Side-chain swaps in a minibinder against Mini-ribonuclease 3

A phenylalanine projecting from a helix marked the site addressed on Mini-ribonuclease 3 from an Oscillospiraceae bacterium. A 67-residue minibinder was modelled with two helices around this ring. All structures described here, like every gain, loss and tie, were computed rather than measured.

Target sequence: MAETNQYNSLSLAFLGDAVYSLMVRERLIKDSGLSAGRLHKMSVESVNAAAQSEAMHRILPLLTEEENDVFRRARNSHPHHVPKNQETGDYHYATALEALFGYLYLEKKYDRLNELFEVIYSQR

Starting binder sequence: SVAEDSALIAELEARFADIFAKWNEVRFGGSGPDAERRKARYQAILLRLLPQMRVAIDRRDERRRAQ

In silico complex, binder last:
């Protein structure tokens, strides 16, 4: 049930960074030539705050209620007394994407991870 | 006590958030000397904090059930 729901949202995002980066690199290897330098460059273009914010916005309409709860908690993860900065929304949405992917990974929902990633990647 | 555990959890979470923000700066926009070394150092700190946070949370929750 909710053992992973007890995790701090930033802890989930920390894990999700690794999960998302892995999935990006896995897909790039399958779709392109295998130059290490080229794969690294393409990975950087996919794993930055703006790209991850765009990816999060793209999958928002597809989220279940449970996934939306994870998203909202992570997007709103700020130090107490630090107001939300509307001009830095990319960091908040990128963090939420990572928290969502970290959560789904810990819940062993690998098919769901792939499903959401296909939506993100197919729009490239 | 539950209060002491809650205070420790808050301290660990605040420290995690602080280091996470520094890690974000380096991994998303990091330039300048030693960016990769700083990224790895912040990552190592975050990895050390995770089990401490887990232990503190589990202990607080166990004590709450005993009350």

The ring, target Phe14, was surrounded by Phe16, Phe20 and Trp23 from binder helix 1 and by Gln43, Leu46, Leu47 and Leu50 from helix 2. To one side, binder Arg27 paired with target Asp17 and Glu98; to the other, helix 2 ran past target Tyr7 and Asn8. Each mutant was made from, and compared with, the best design up to that point, called the parent sequence. Swaps always refer to the binder.

The Leu8Arg/Ala17Ser/Arg54Trp mutant outperformed the starting design in silico. In helix 2, Arg54 had touched and hydrogen-bonded to target Tyr7. Trp54 lay against target Tyr7, Ser11 and Leu106 and hydrogen-bonded to Ser11, while binder Ile57 gained contact with Tyr7 and binder Asp58 a hydrogen bond to it. Packing of binder Arg27 against target Asp17, and of binder Phe28 against target Gln52, was lost. In helix 1, position 8 had no lasting contact before or after, and Ser17 only grazed target Leu10, as alanine had, along with Pro79. The indole, a broad nonpolar face with a hydrogen-bond donor, plausibly suited its site, although this mutant did not separate the swaps. All three were carried forward.

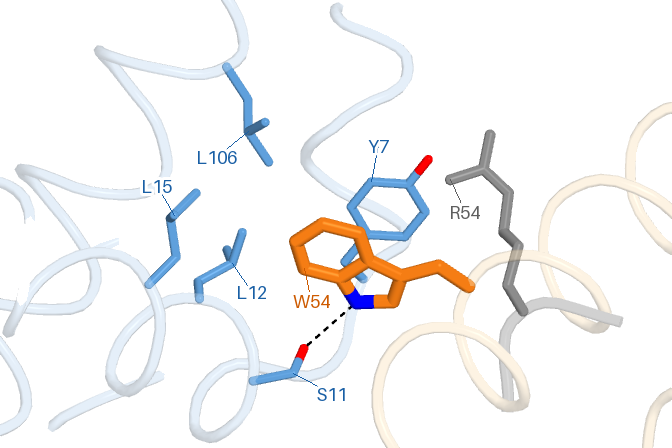
Arg54Trp is shown with the old side chain in gray, the new one in orange, and target Tyr7, Ser11 and Leu106 among the residues in blue. The close-ups each come from a single predicted structure, whose polar contacts are dashed; some don't hold up in repeat predictions, and the text doesn't count them.

Phe16Leu/Leu46Glu/Leu50Ile was strongly disfavored by the calculation. In the parent sequence, Phe16 covered target Leu10, Ser11 and Phe14, and both leucines rested against Phe14. The mutant could not be placed reliably on the target, so its contacts were unknown. Removing a ring and putting a carboxylate beside a nonpolar surface may have disrupted the enclosure of Phe14, but no single swap could be blamed.

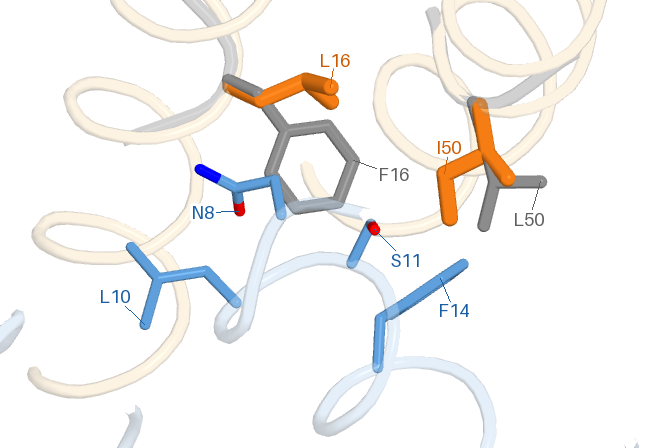
Phe16Leu and Leu50Ile are laid onto the parent's pose beside target Asn8, Leu10, Ser11 and Phe14.

Arg27Val, in helix 1, was predicted to be very harmful. The arginine had formed salt bridges with target Asp17 and Glu98, which a short, uncharged valine cannot make. No dependable complex emerged, and the likely inference was that this acidic pair needed a long, positively charged partner.

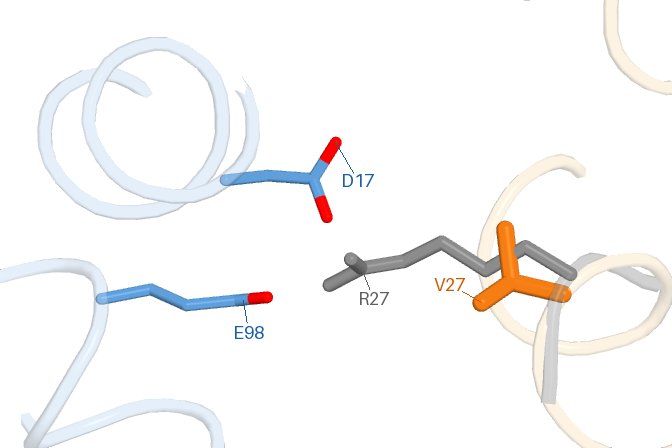
Arg27Val is shown with target Asp17 and Glu98.

The reversion Trp54Arg was expected to give a much weaker binder. The tryptophan's contacts with target Tyr7, Ser11 and Leu106 gave way to a faint brush with Gln6 and Tyr7. Binder Ile57 also lost its contact with Tyr7, and binder Asp58 its hydrogen bond. Because Arg8 and Ser17 remained, this mutant isolated the value of Trp54 and suggested that the indole also steadied the adjoining turn of helix 2 against the target.

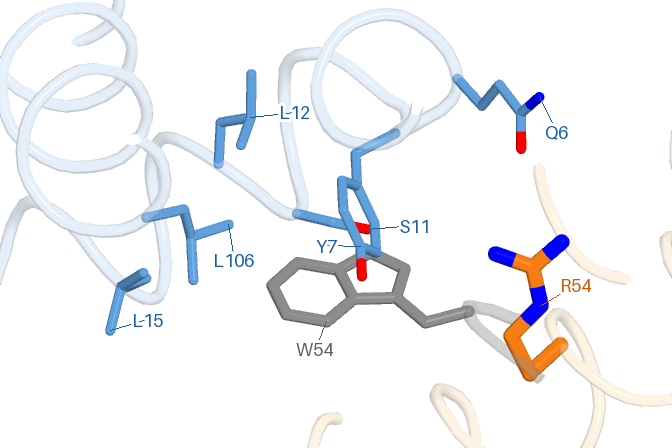
Trp54Arg is shown near target Gln6, Tyr7, Ser11 and Leu106.

Phe20Tyr/Gly30Glu/Trp54Arg underperformed by a wide margin in silico. Phe20 had nestled against target Leu10, Ala13 and Phe14, whereas Gly30 sat in a loop without persistent target contact. The mutant's binding mode was unresolved. Losing Trp54 had been very costly by itself, so the result said little about the added hydroxyl or the new charge in the loop.

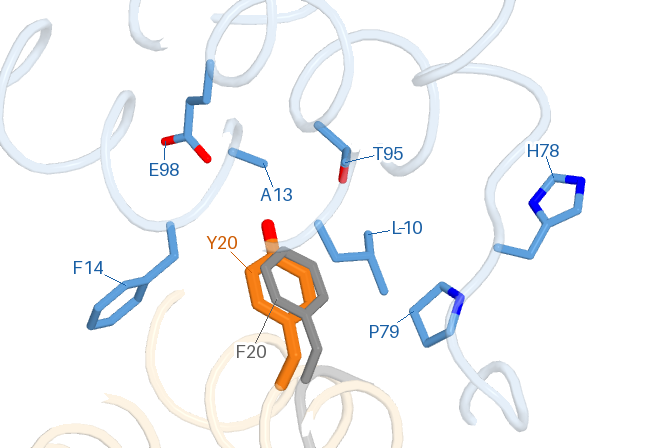
Phe20Tyr is shown among target residues including Leu10, Ala13, Phe14, Thr95 and Glu98.

Phe16Val, made alone, was heavily disfavored by the calculation. The phenyl ring had spanned target Leu10, Ser11 and Phe14, and without it no trustworthy arrangement of the two chains was found. Valine is much shorter, and its branching next to the backbone suits helices poorly. Lost nonpolar coverage was a probable cause, perhaps compounded by a less stable helix 1.

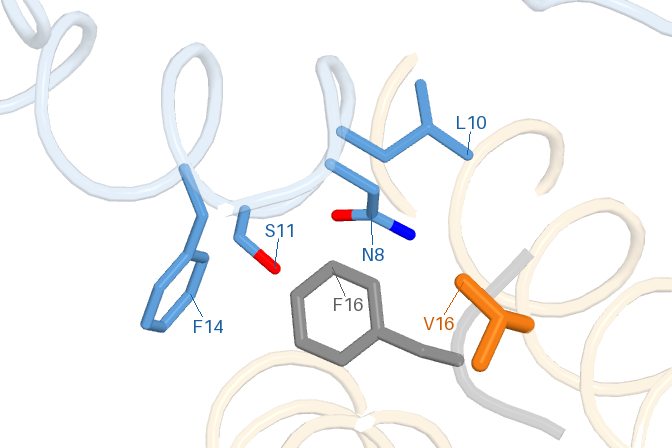
Phe16Val is shown with target Asn8, Leu10, Ser11 and Phe14.

With Phe28Val, the design was expected to be a far weaker binder. Near the end of helix 1, Phe28 had reached a separate patch formed by target Asn48, Ala49 and Tyr91. The new contacts could not be assigned with confidence, but valine presumably lacked the reach and flat surface to bridge these residues.

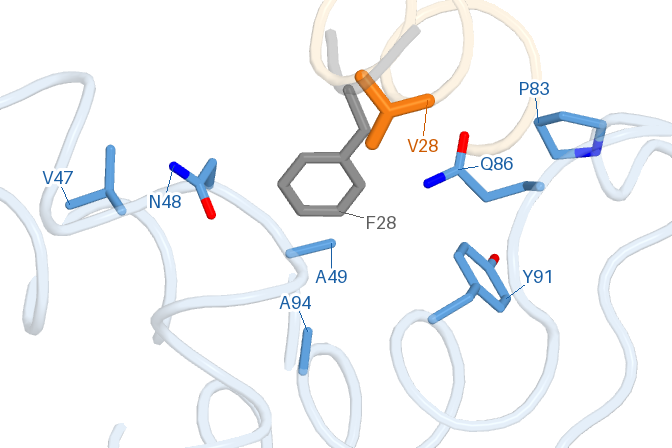
Phe28Val is shown near target Asn48, Ala49, Tyr91 and their neighbors.

The double swap Arg27His/Phe28Ile was predicted to be severely harmful. It replaced both the partner of target Asp17 and Glu98 and the ring lying against target Asn48, Ala49 and Tyr91, and left the binder's placement uncertain. Histidine is shorter than arginine and mostly neutral, while isoleucine is nonpolar but not aromatic. The outcome agreed with the single valine swaps, though the share due to each position was unknown.

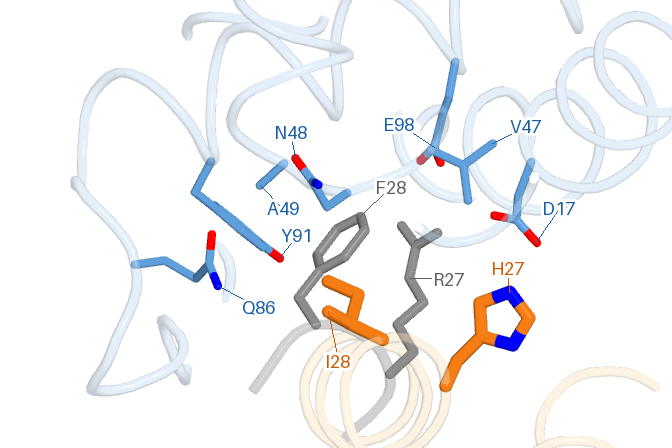
Arg27His and Phe28Ile are shown with target residues including Asp17, Asn48, Ala49, Tyr91 and Glu98.

Ser17Asn/Leu46Phe/Asp58Glu greatly underperformed the parent sequence in silico. Ser17 had lightly touched target Leu10 and Pro79, Leu46 had leaned on target Phe14, and Asp58 had contacted and hydrogen-bonded to target Tyr7. Each swap enlarged a side chain, so crowding or a displaced hydrogen bond was conceivable. Without a reliable model of the complex, these possibilities could not be distinguished.

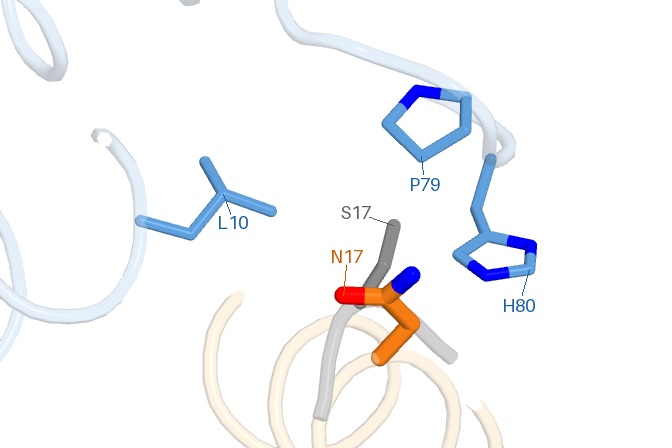
Ser17Asn is shown beside target Leu10, Pro79 and His80.

Glu25Asn was predicted to be harmless, with no clear benefit. Both side chains at this helix 1 position touched target Pro83, suggesting that the contact did not depend on a negative charge. Binder Phe28 lost its contact with target Tyr91 at no evident net cost. The swap was not retained.

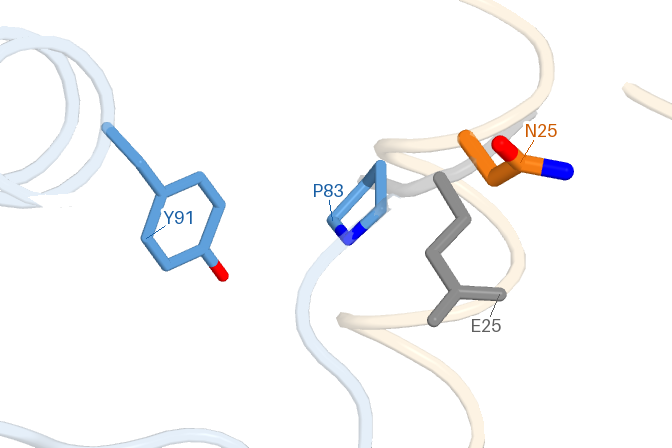
Glu25Asn is shown with target Pro83 and Tyr91.

For Phe16Gln/Phe20Val/Trp23Met, the expectation was a much weaker binder. These aromatic residues had lined one face of helix 1 and all met target Phe14, with the phenylalanines also covering target Leu10 and the tryptophan reaching target Asp17. Smaller replacements, one of them polar, probably dismantled that surface, and no credible bound structure was obtained. The separate contributions of Phe20 and Trp23 remained unresolved.

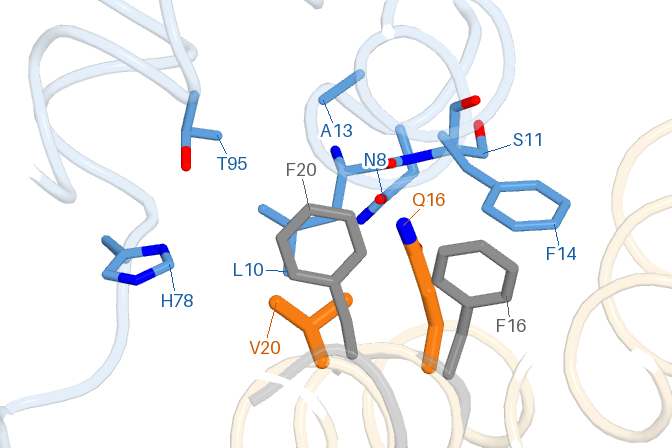
Phe16Gln and Phe20Val are superimposed on the parent's pose near target Leu10, Ser11, Ala13 and Phe14.

Ile19Val/Arg48Asp/Trp54Arg was sharply disfavored by the calculation. Neither Ile19 in helix 1 nor Arg48 in helix 2 had maintained contact with the target, and the mutant's own interface was undefined. Removing the indole from target Tyr7, Ser11 and Leu106 could have accounted for the result, although effects of the other swaps on the binder's fold or charge were not excluded.

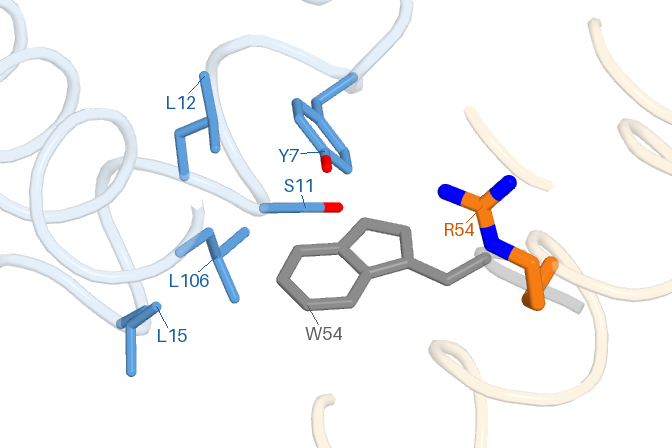
Trp54Arg is shown with target Tyr7, Ser11, Leu12, Leu15 and Leu106.

The Phe20Ile/Arg27Gln/Met53Asp mutant underperformed drastically in silico. It gave up the ring against target Leu10, Ala13 and Phe14, the positive charge facing target Asp17 and Glu98, and the helix 2 methionine resting on target Asn8. No bound position could be established. Glutamine can donate hydrogen bonds but cannot form salt bridges, so the result was consistent with a need for charge at position 27, without isolating it.

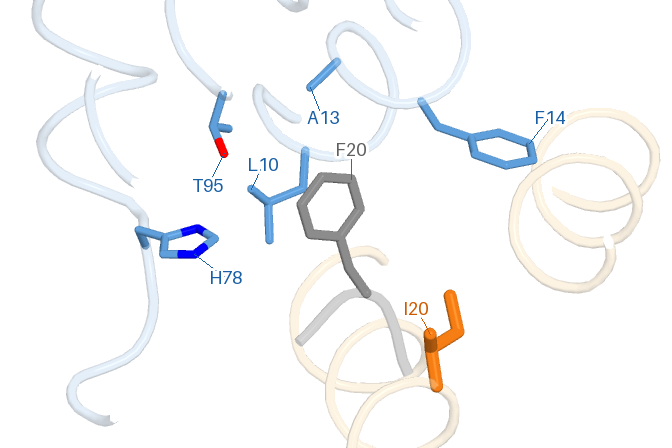
Phe20Ile is laid onto the parent's pose beside target Leu10, Ala13, Phe14, His78 and Thr95.

Glu13Leu/Ser17Pro was predicted to be highly harmful. Glu13 had lain against target Asn8, and Ser17 had made only glancing contact with target Leu10 and Pro79. Proline lacks the backbone amide hydrogen needed within a helix and may have distorted helix 1 right beside binder Phe16. The modelled complex was too uncertain to confirm this or to exclude a cost from losing Glu13.

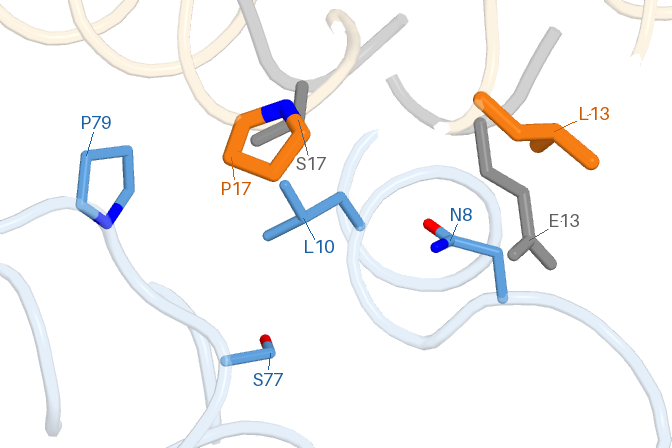
Glu13Leu and Ser17Pro are superimposed on the parent's pose with target Asn8, Leu10, Ser77 and Pro79.

Leu47Met was favored by the calculation and entered the parent sequence. Both leucine and methionine at this helix 2 position rested against target Phe14, so the contacts alone did not explain the gain. The flexible, unbranched methionine may have fitted the ring more closely, and its sulfur can interact well with aromatic groups.

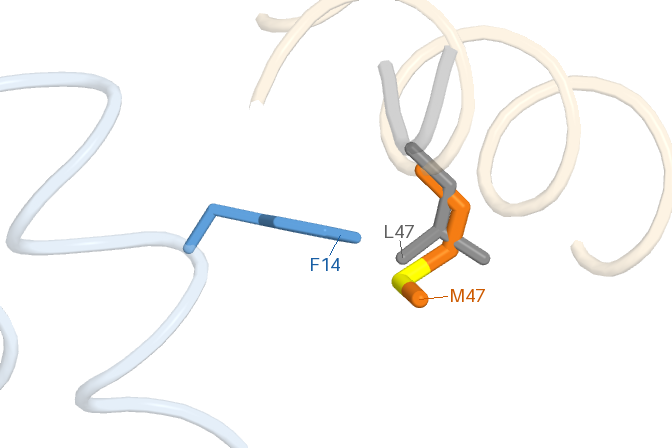
Leu47Met is shown next to target Phe14.

Phe20Tyr, made on the parent sequence now carrying Met47, was essentially neutral in silico. Tyrosine kept the contacts with target Leu10, Ala13 and Phe14 but lacked one with target Thr95 that phenylalanine made in this parent. The shared ring apparently did the work, with the hydroxyl tolerated but adding nothing. This also pointed toward Trp54Arg as the main liability in Phe20Tyr/Gly30Glu/Trp54Arg. Phe20 was kept.

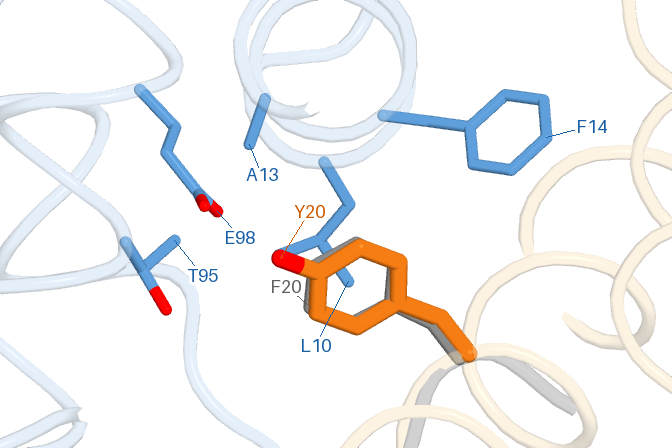
Phe20Tyr is shown with target Leu10, Ala13, Phe14, Thr95 and Glu98.

Gly29Asn/Asp61Glu was predicted to be helpful, and both swaps were adopted. At the end of helix 1, where glycine had made no stable contact, Asn29 hydrogen-bonded to target Tyr91. In helix 2, Asp61 had only skimmed target Ala2 and Gln6, whereas the longer Glu61 settled against Ala2. Binder Phe20 lost its contact with target Thr95. Added reach at the edges of the interface was a reasonable explanation, but neither swap was tested alone.

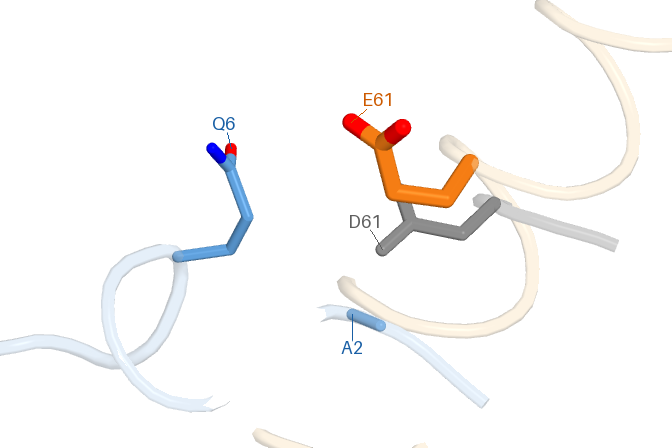
Asp61Glu is shown with target Ala2 and Gln6.

The best design overall was therefore Leu8Arg/Ala17Ser/Gly29Asn/Leu47Met/Arg54Trp/Asp61Glu. It was expected to be a far stronger binder than the starting design, and its interface was predicted with confidence.

Final binder sequence: SVAEDSARIAELEARFSDIFAKWNEVRFNGSGPDAERRKARYQAILMRLLPQMWVAIDRREERRRAQ

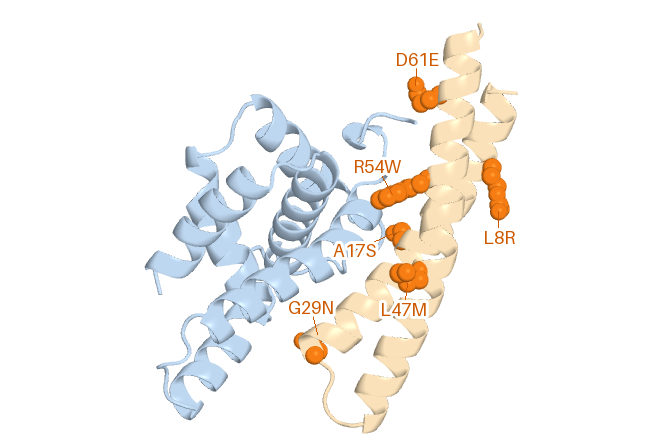
The whole final complex is shown with the target in pale blue, the binder in pale orange, and the side chains that differ from the start as orange spheres.

Taken together, the predictions favored a largely nonpolar enclosure around target Phe14 and neighboring Leu10. On binder helix 1, this meant phenylalanine at position 16 and phenylalanine or tyrosine at 20, alongside Trp23. On helix 2, methionine was preferred to leucine at 47, next to Leu46 and Leu50, which like Trp23 were changed only in combinations. Around this core, the calculations favored binder Arg27 for target Asp17 and Glu98, binder Phe28 for target Asn48, Ala49 and Tyr91, and binder Trp54 for target Tyr7, Ser11 and Leu106. At the binder's rim, Asn29 and Glu61 were favored as a pair, and position 25 accepted glutamate or asparagine.

The changes that the predictions most clearly argued against were shrinking binder Phe16 or Phe28 to valine, replacing Arg27 with a short neutral residue, and returning position 54 to arginine. Evidence from combined swaps, and thus less certain, also weighed against an acid facing target Phe14 and a proline within binder helix 1.